Substitutions in a nanobody against a TonB C-terminal domain

The target is a TonB C-terminal domain-containing protein from Brevundimonas, possibly just one domain of it: MAALGAQVTPNWNLNCDMPGMDDLVIRVTVRLSADGQIIGTPRLQDTRNDPTWRAASEAMLRALRATSPFTVPDGFQAQEVPFRFETKRQCGNR

The starting nanobody, numbered sequentially rather than by an antibody scheme: DVQLVESGGGLVQPGGSLRLSCAASGDTSGIGGMGWYRQAPGKQRELVATINIIGRTNYADSVKGRFTISRDNAKNTVYLQMNSLRPEDTAVYYCNATSWDSRDKVKTYWGQGTLVTVSS

Structure prediction before any mutation:
């Protein structure tokens, strides 16, 4: 699970200067096929209307598109994968 | 909708090479990952290779070092260079792509397949 998330964060592009961007946690559930392809619609746990949340969550959806198909271990079975991404970590790597 | 059309299959002797192509047409603006699968008679369809929009590739162990996947994002086309072909590579090869709509709904598309026969 951690290795799958590490494939996503290089593609997660944030404007870290937006107010509160360093203090968000994006939780998204993604169904992956046995071959690591995203099936259906990724589901954000929370939906908020503030601009910083929308920017971070929309950037996460773009990151998922750019990442799919994931590299998965041998014998991976189709499953839902809950991801947790912290903007603090992403903005701290600048 | 997206349409996928494969080409490049045929009959080849063991040790030979073939290059498969798959062109996507239609509403191609949301295309994400692309790949190749194959199905031999009496067997389940299996993954051969995938490539995402940033160029990261994955290969089945059985083809590593012999097959190379690549893509041209401007043409929405994916290629499979198959070298050192073996009789066990005989199969119908299918192109696959995912497409993301404006609401991030993901749909999977398949081509009709191209036959590759490796036989002396």

All structures and binding effects described here are computed predictions, and none has been measured.

1. The binder's Ile53, in CDR2, rests against Ala66 in a target helix. What happens when I53V shortens it by one carbon? Result: The variant is far less likely to bind than the starting design, by the model, and has no reliable placement on the target. Valine may be too short to cover this nonpolar spot. The starting design remains the best so far.

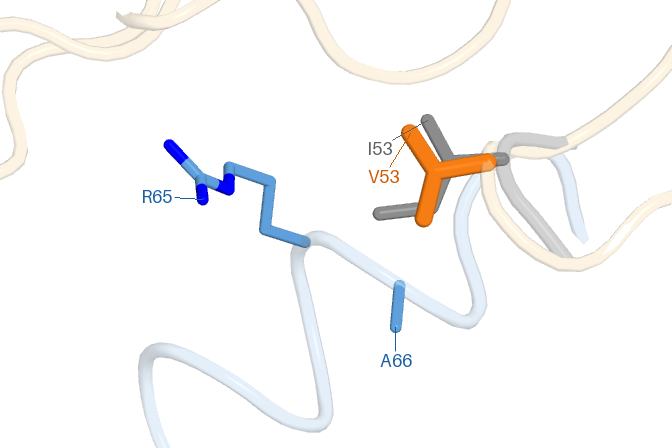
I53V beside target Arg65 and Ala66, with the old side chain gray, the new one orange and the target's residues blue. Only one of the repeated predictions is pictured each time, with dashes for its possible hydrogen bonds; only those that persist from model to model count as bonds in the text.

2. Gly33, in CDR1, only grazes the target's loop residues Ser68 and Pro69. Is there room for the flexible side chain that G33M adds? Result: The substitution is predicted to diminish binding sharply, leaving the complex uncertain, and is dropped. Glycine may allow a close approach or a backbone shape that methionine does not.

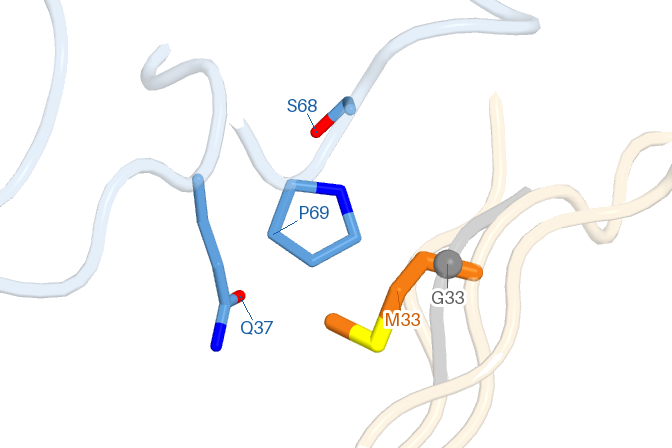
G33M with target Gln37, Ser68 and Pro69.

3. In CDR3, Thr98 lightly brushes the target's Gln37 and Ile38, and Lys105 its Gly40 and Thr41. How does the binder fare with T98F and K105R together? Result: The pair is expected to reduce affinity greatly, and no dependable binding arrangement emerges. A phenylalanine ring could crowd the target loop, while arginine at least keeps the positive charge, but their effects cannot be separated. Neither is kept.

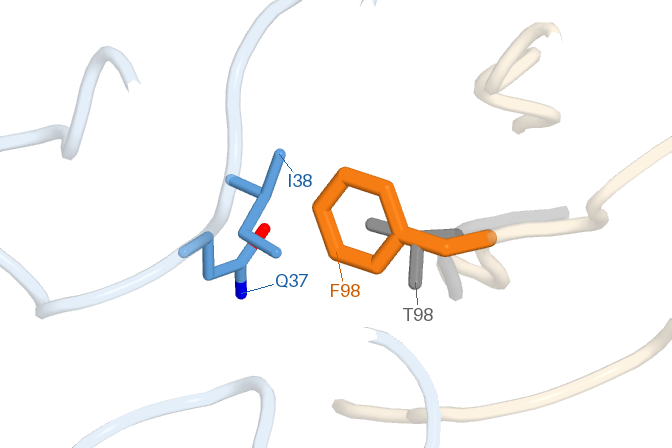
T98F with target Gln37 and Ile38.

4. Ile51 of CDR2 makes only marginal contact with the target's Pro69. What does the larger, aromatic side chain of I51Y do? Result: By the model, this variant is much less likely to bind, and its position on the target is unresolved. So faint a contact does not explain the loss. This residue often faces into a nanobody's core, where tyrosine could disturb the support for CDR2. Ile51 stays.

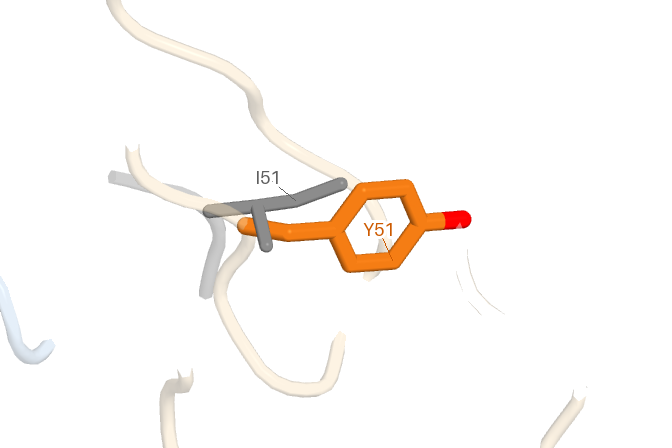
I51Y, with no target residue close enough to be drawn.

5. Asn52, also in CDR2, hydrogen-bonds to the target's backbone at Ala66 and Thr67. Can N52F trade that polar contact for a hydrophobic one? Result: A steep reduction in affinity is expected, with no trustworthy model of the complex. Phenylalanine cannot make those hydrogen bonds and would probably cover backbone groups that need a polar partner. Asn52 is retained.

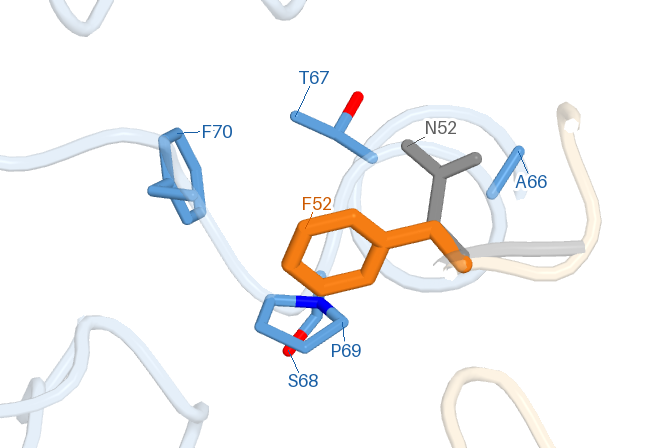
N52F laid onto the earlier design's pose, with target Ala66, Thr67, Ser68, Pro69 and Phe70.

6. Arg56 in CDR2 lies along the target's Gln7 and hydrogen-bonds to it. What follows from R56L, which makes the side chain nonpolar? Result: The substitution is predicted to diminish binding severely, and the binder finds no convincing position. Leucine lacks arginine's reach, charge and hydrogen-bonding groups, any of which could matter beside a glutamine. The starting design is still the best so far.

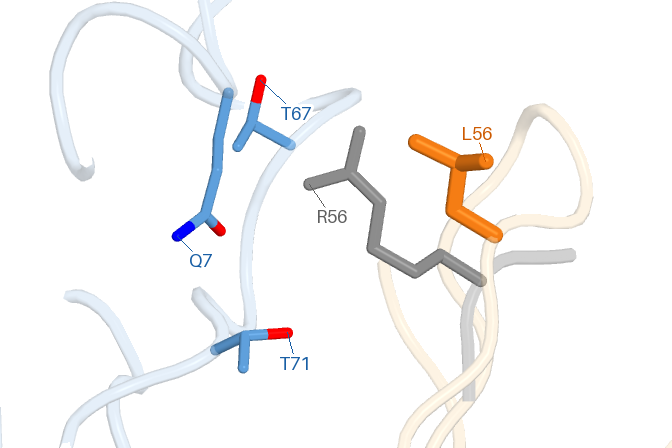
R56L with target Gln7, Thr67 and Thr71.

7. Asp104, in CDR3, sits against Leu61 of a target helix. How does D104Y, an aromatic ring in place of a small acid, change things? Result: It is expected to enhance affinity, and the variant becomes the best design so far. Tyr104 keeps the contact with Leu61 and extends to the target's Arg62, although the binder's Arg56 loses its hydrogen bond to Gln7. A ring probably suits leucine and the long arginine side chain better than a carboxylate does.

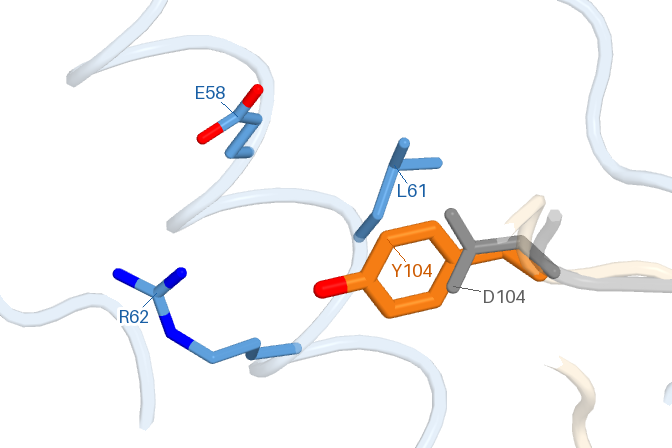
D104Y with target Glu58, Leu61 and Arg62.

8. Gly30 in CDR1 just reaches the target's Arg65, while Trp100 in CDR3 nestles against Ile38, Pro42, Leu64 and Arg65. What if G30W adds a tryptophan and W100Q removes one? Result: The variant is far less likely to bind than the best design so far, by the model, and cannot be placed reliably. Glutamine seems a poor replacement for a broad ring on this largely hydrophobic patch, though Trp30 could also be responsible. Both substitutions are discarded.

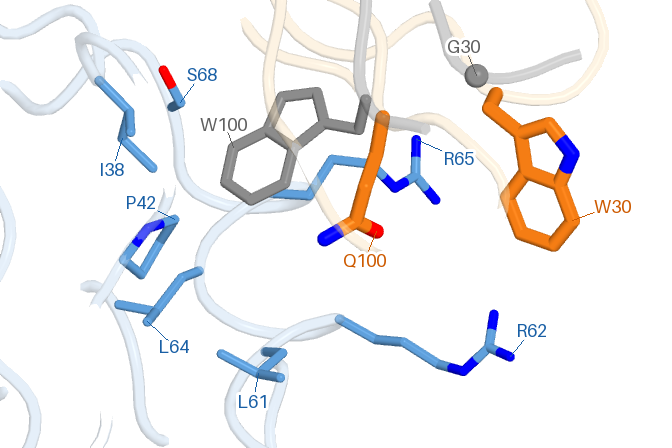
W100Q and G30W with target residues including Ile38, Pro42, Leu64 and Arg65.

9. Thr50 of CDR2 leans on the target's Pro69. Does it matter if T50S removes a methyl group and keeps the hydroxyl? Result: The change is predicted to boost binding, and it joins D104Y in the best design so far. Ser50 still meets Pro69, and the hydrogen bond from the binder's Arg56 to the target's Gln7 returns. The smaller side chain may let CDR2 settle more comfortably, though the local contact alone does not explain the gain.

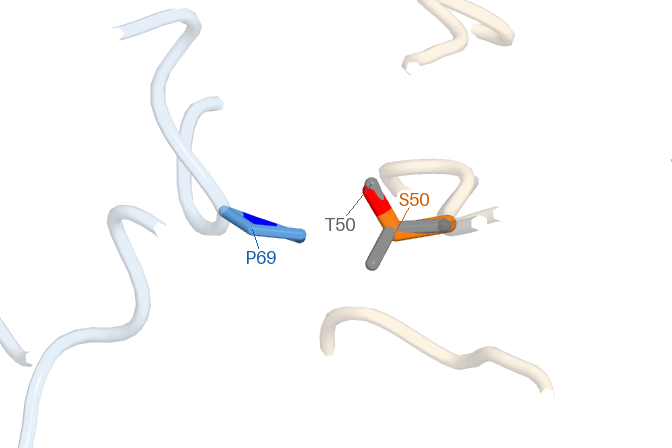
T50S with target Pro69.

10. Asn58, in CDR2, touches the target's Thr71 and forms a hydrogen bond with it. What is the effect of N58D, which keeps the shape but adds a negative charge? Result: Affinity is expected to be greatly reduced, so Asn58 stays. Asp58 still touches and hydrogen-bonds to Thr71, so the contacts do not account for the drop. Partly burying a charge, or losing the amide's ability to donate hydrogen bonds, may be the cost.

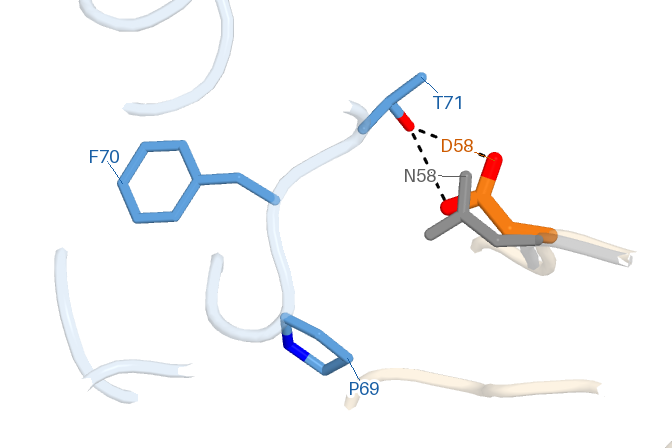
N58D with target Pro69, Phe70 and Thr71.

11. Gly33 skims the target's Ser68 and Pro69, and Tyr104 lies against its Leu61 and Arg62. What comes of combining G33K with Y104F, which removes the tyrosine hydroxyl? Result: Together they are predicted to diminish binding heavily, with no credible bound arrangement, and neither is carried forward. The earlier loss with G33M makes lysine the likelier cause, so this says little about whether position 104 needs its hydroxyl.

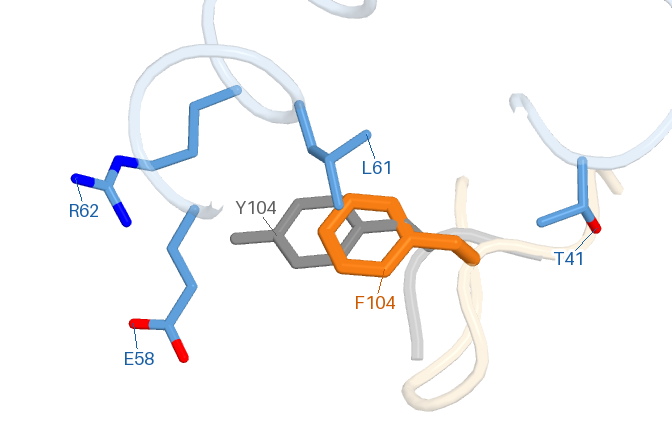
Y104F with target Thr41, Glu58, Leu61 and Arg62.

12. In the best design so far, Ile53 contacts the target's Arg65 and Ala66, and its CDR2 neighbor Ile54 grazes Asn11 and Ala66. How do the conservative substitutions I53L and I54V fare together? Result: This variant is more likely to bind, by the model, and becomes the best design so far. Leu53 and Val54 meet the same target residues as before, so the contacts offer no clear explanation. Leucine keeps the bulk that I53V removed and may fit the helix better, but either substitution could supply the gain.

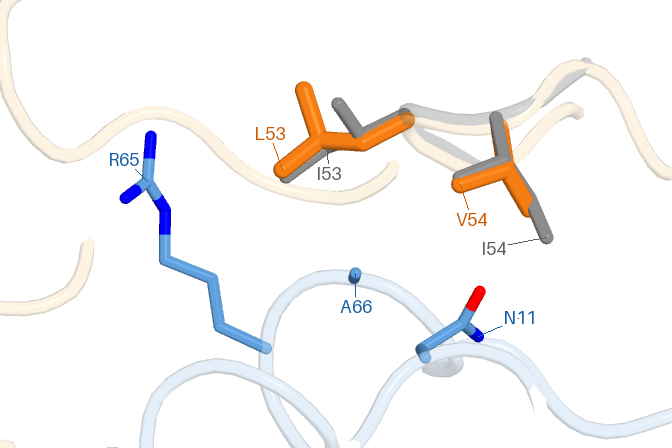
I53L and I54V with target Asn11, Arg65 and Ala66.

13. Gly33 remains at the edge of the target's Ser68 and Pro69, while Asn52 now rests on Ala66 and Thr67 as well as hydrogen-bonding to their backbone. What do G33R and N52S do as a pair? Result: They are expected to reduce affinity sharply, leaving the binder's placement in doubt. Arginine may crowd the loop, and serine, though polar, may fall short of the backbone that asparagine reaches. Either could be enough, and both are set aside.

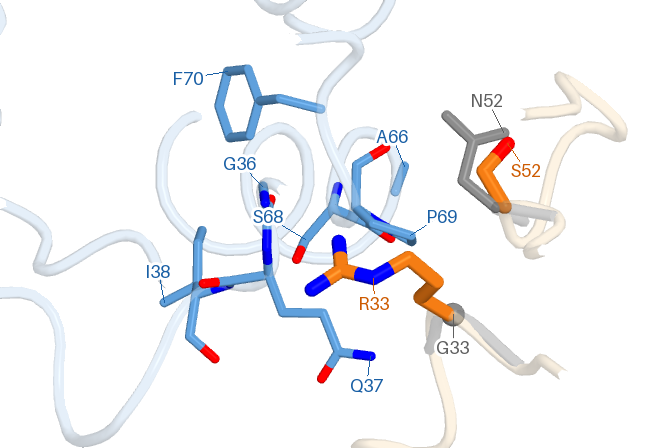
N52S and G33R laid onto the earlier design's pose, with target residues including Gln37, Ala66, Ser68 and Pro69.

14. Leu53 covers part of the target's Arg65 and Ala66. Does the long, positively charged side chain of L53K suit that surface? Result: The variant is less likely to bind, by the model, so Leu53 stays. Lys53 loses Arg65 and only brushes Ala66, and the binder's Asn52 no longer sits snugly against Ala66. Lysine's charge may be unwelcome beside arginine. Together with the valine variant, this suggests a need for both hydrophobicity and sufficient size.

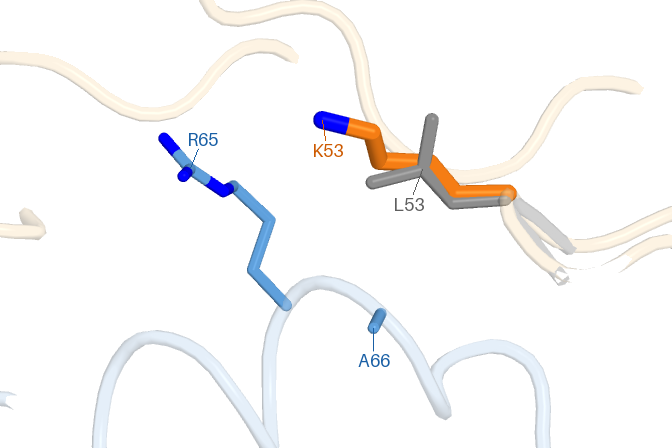
L53K with target Arg65 and Ala66.

15. Gly33 still has only a glancing contact with the target's Ser68 and Pro69. How does a branched hydrophobic side chain, introduced alone by G33L, fare there? Result: Binding is predicted to diminish greatly, with no reliable structure for the complex, and glycine is kept. Methionine, lysine, arginine and leucine all appear in much poorer variants despite their differing chemistry, which points to limited space or a backbone that needs glycine.

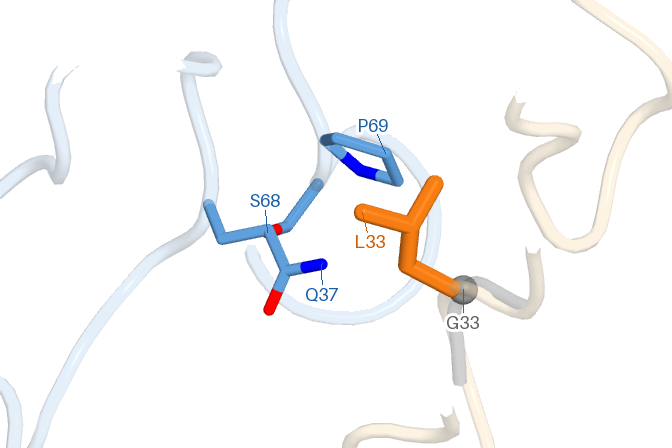
G33L laid onto the earlier design's pose, with target Gln37, Ser68 and Pro69.

16. Gly32 in CDR1 makes slight contact with the target's Arg65, and Ser50 now only skims Pro69. What happens when G32R and S50N enlarge both? Result: The model makes this variant much less likely to bind and cannot settle on where it sits. Arg32 could be repelled by the target's Arg65, and Asn50 adds bulk where trimming threonine to serine was favorable. The two effects are not separated, and neither substitution is adopted.

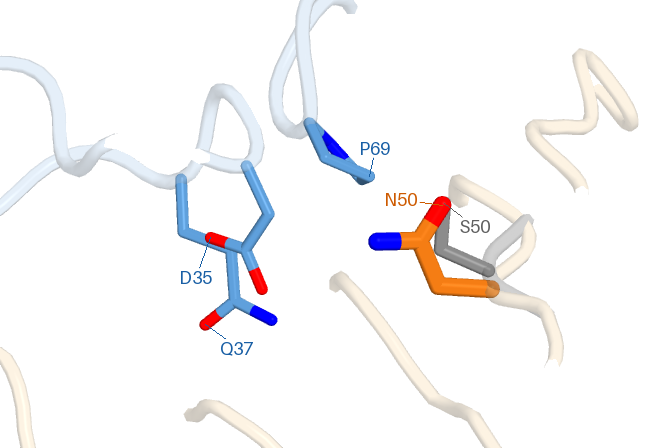
S50N with target Asp35, Gln37 and Pro69.

17. Ile31 in CDR1 hydrogen-bonds through its backbone to the target's Arg65, and Asn52 holds the backbone of Ala66 and Thr67. Can these sites take the tryptophans of I31W and N52W? Result: A large reduction in affinity is expected, with no dependable bound position, and the pair is dropped. Trp52 probably disrupts the asparagine's backbone contacts, as phenylalanine seemed to. Trp31 could in principle keep its backbone hydrogen bond, but its own effect is unknown.

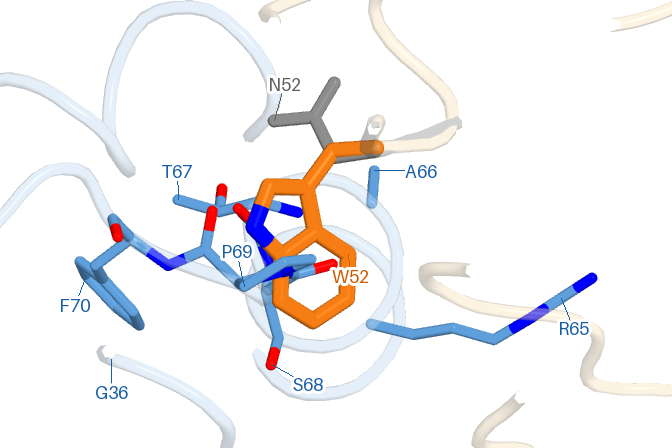
N52W laid onto the earlier design's pose, with target residues including Arg65, Ala66, Thr67 and Pro69.

The best design overall carries T50S, I53L, I54V and D104Y. By the model, it is far more likely to bind than the starting design, and its interface is predicted with confidence.

Its sequence is: DVQLVESGGGLVQPGGSLRLSCAASGDTSGIGGMGWYRQAPGKQRELVASINLVGRTNYADSVKGRFTISRDNAKNTVYLQMNSLRPEDTAVYYCNATSWDSRYKVKTYWGQGTLVTVSS

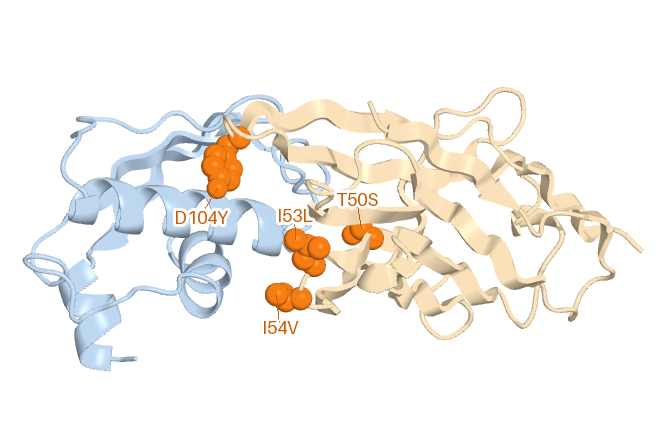
The whole final complex, with the target pale blue, the binder pale orange and the side chains that differ from the start as orange spheres.

Against this target, the predictions favor hydrophobic cover along the helix from Leu61 to Ala66. The binder's Tyr104 lies over Leu61 and Arg62, Trp100 spans Ile38, Pro42, Leu64 and Arg65, and Leu53 covers Arg65 and Ala66. Tyrosine is preferred to aspartate at 104, and position 53 appears to need a nonpolar side chain larger than valine. The support for Trp100 comes from its contacts and one paired substitution.

Around these contacts, the predictions favor keeping the polar partners: the binder's Asn52 for the backbone of Ala66 and Thr67, neutral Asn58 for Thr71, and Arg56 against Gln7, even though that last contact ends up without a hydrogen bond. The final model also has the binder's Ser29 and Ile31 making backbone hydrogen bonds to Arg65, Tyr37 and Leu47 meeting Asp35, Tyr37 and Asn96 hydrogen-bonding to Gln37, and Val106 resting on Gly40. None of those binder residues is tested alone.

Near the target's Ser68 and Pro69, the predictions favor small binder residues, with glycine at 33 and serine at 50. They argue against large side chains at 33, aromatic rings at 51 or 52, lysine at 53, leucine at 56 and a negative charge at 58.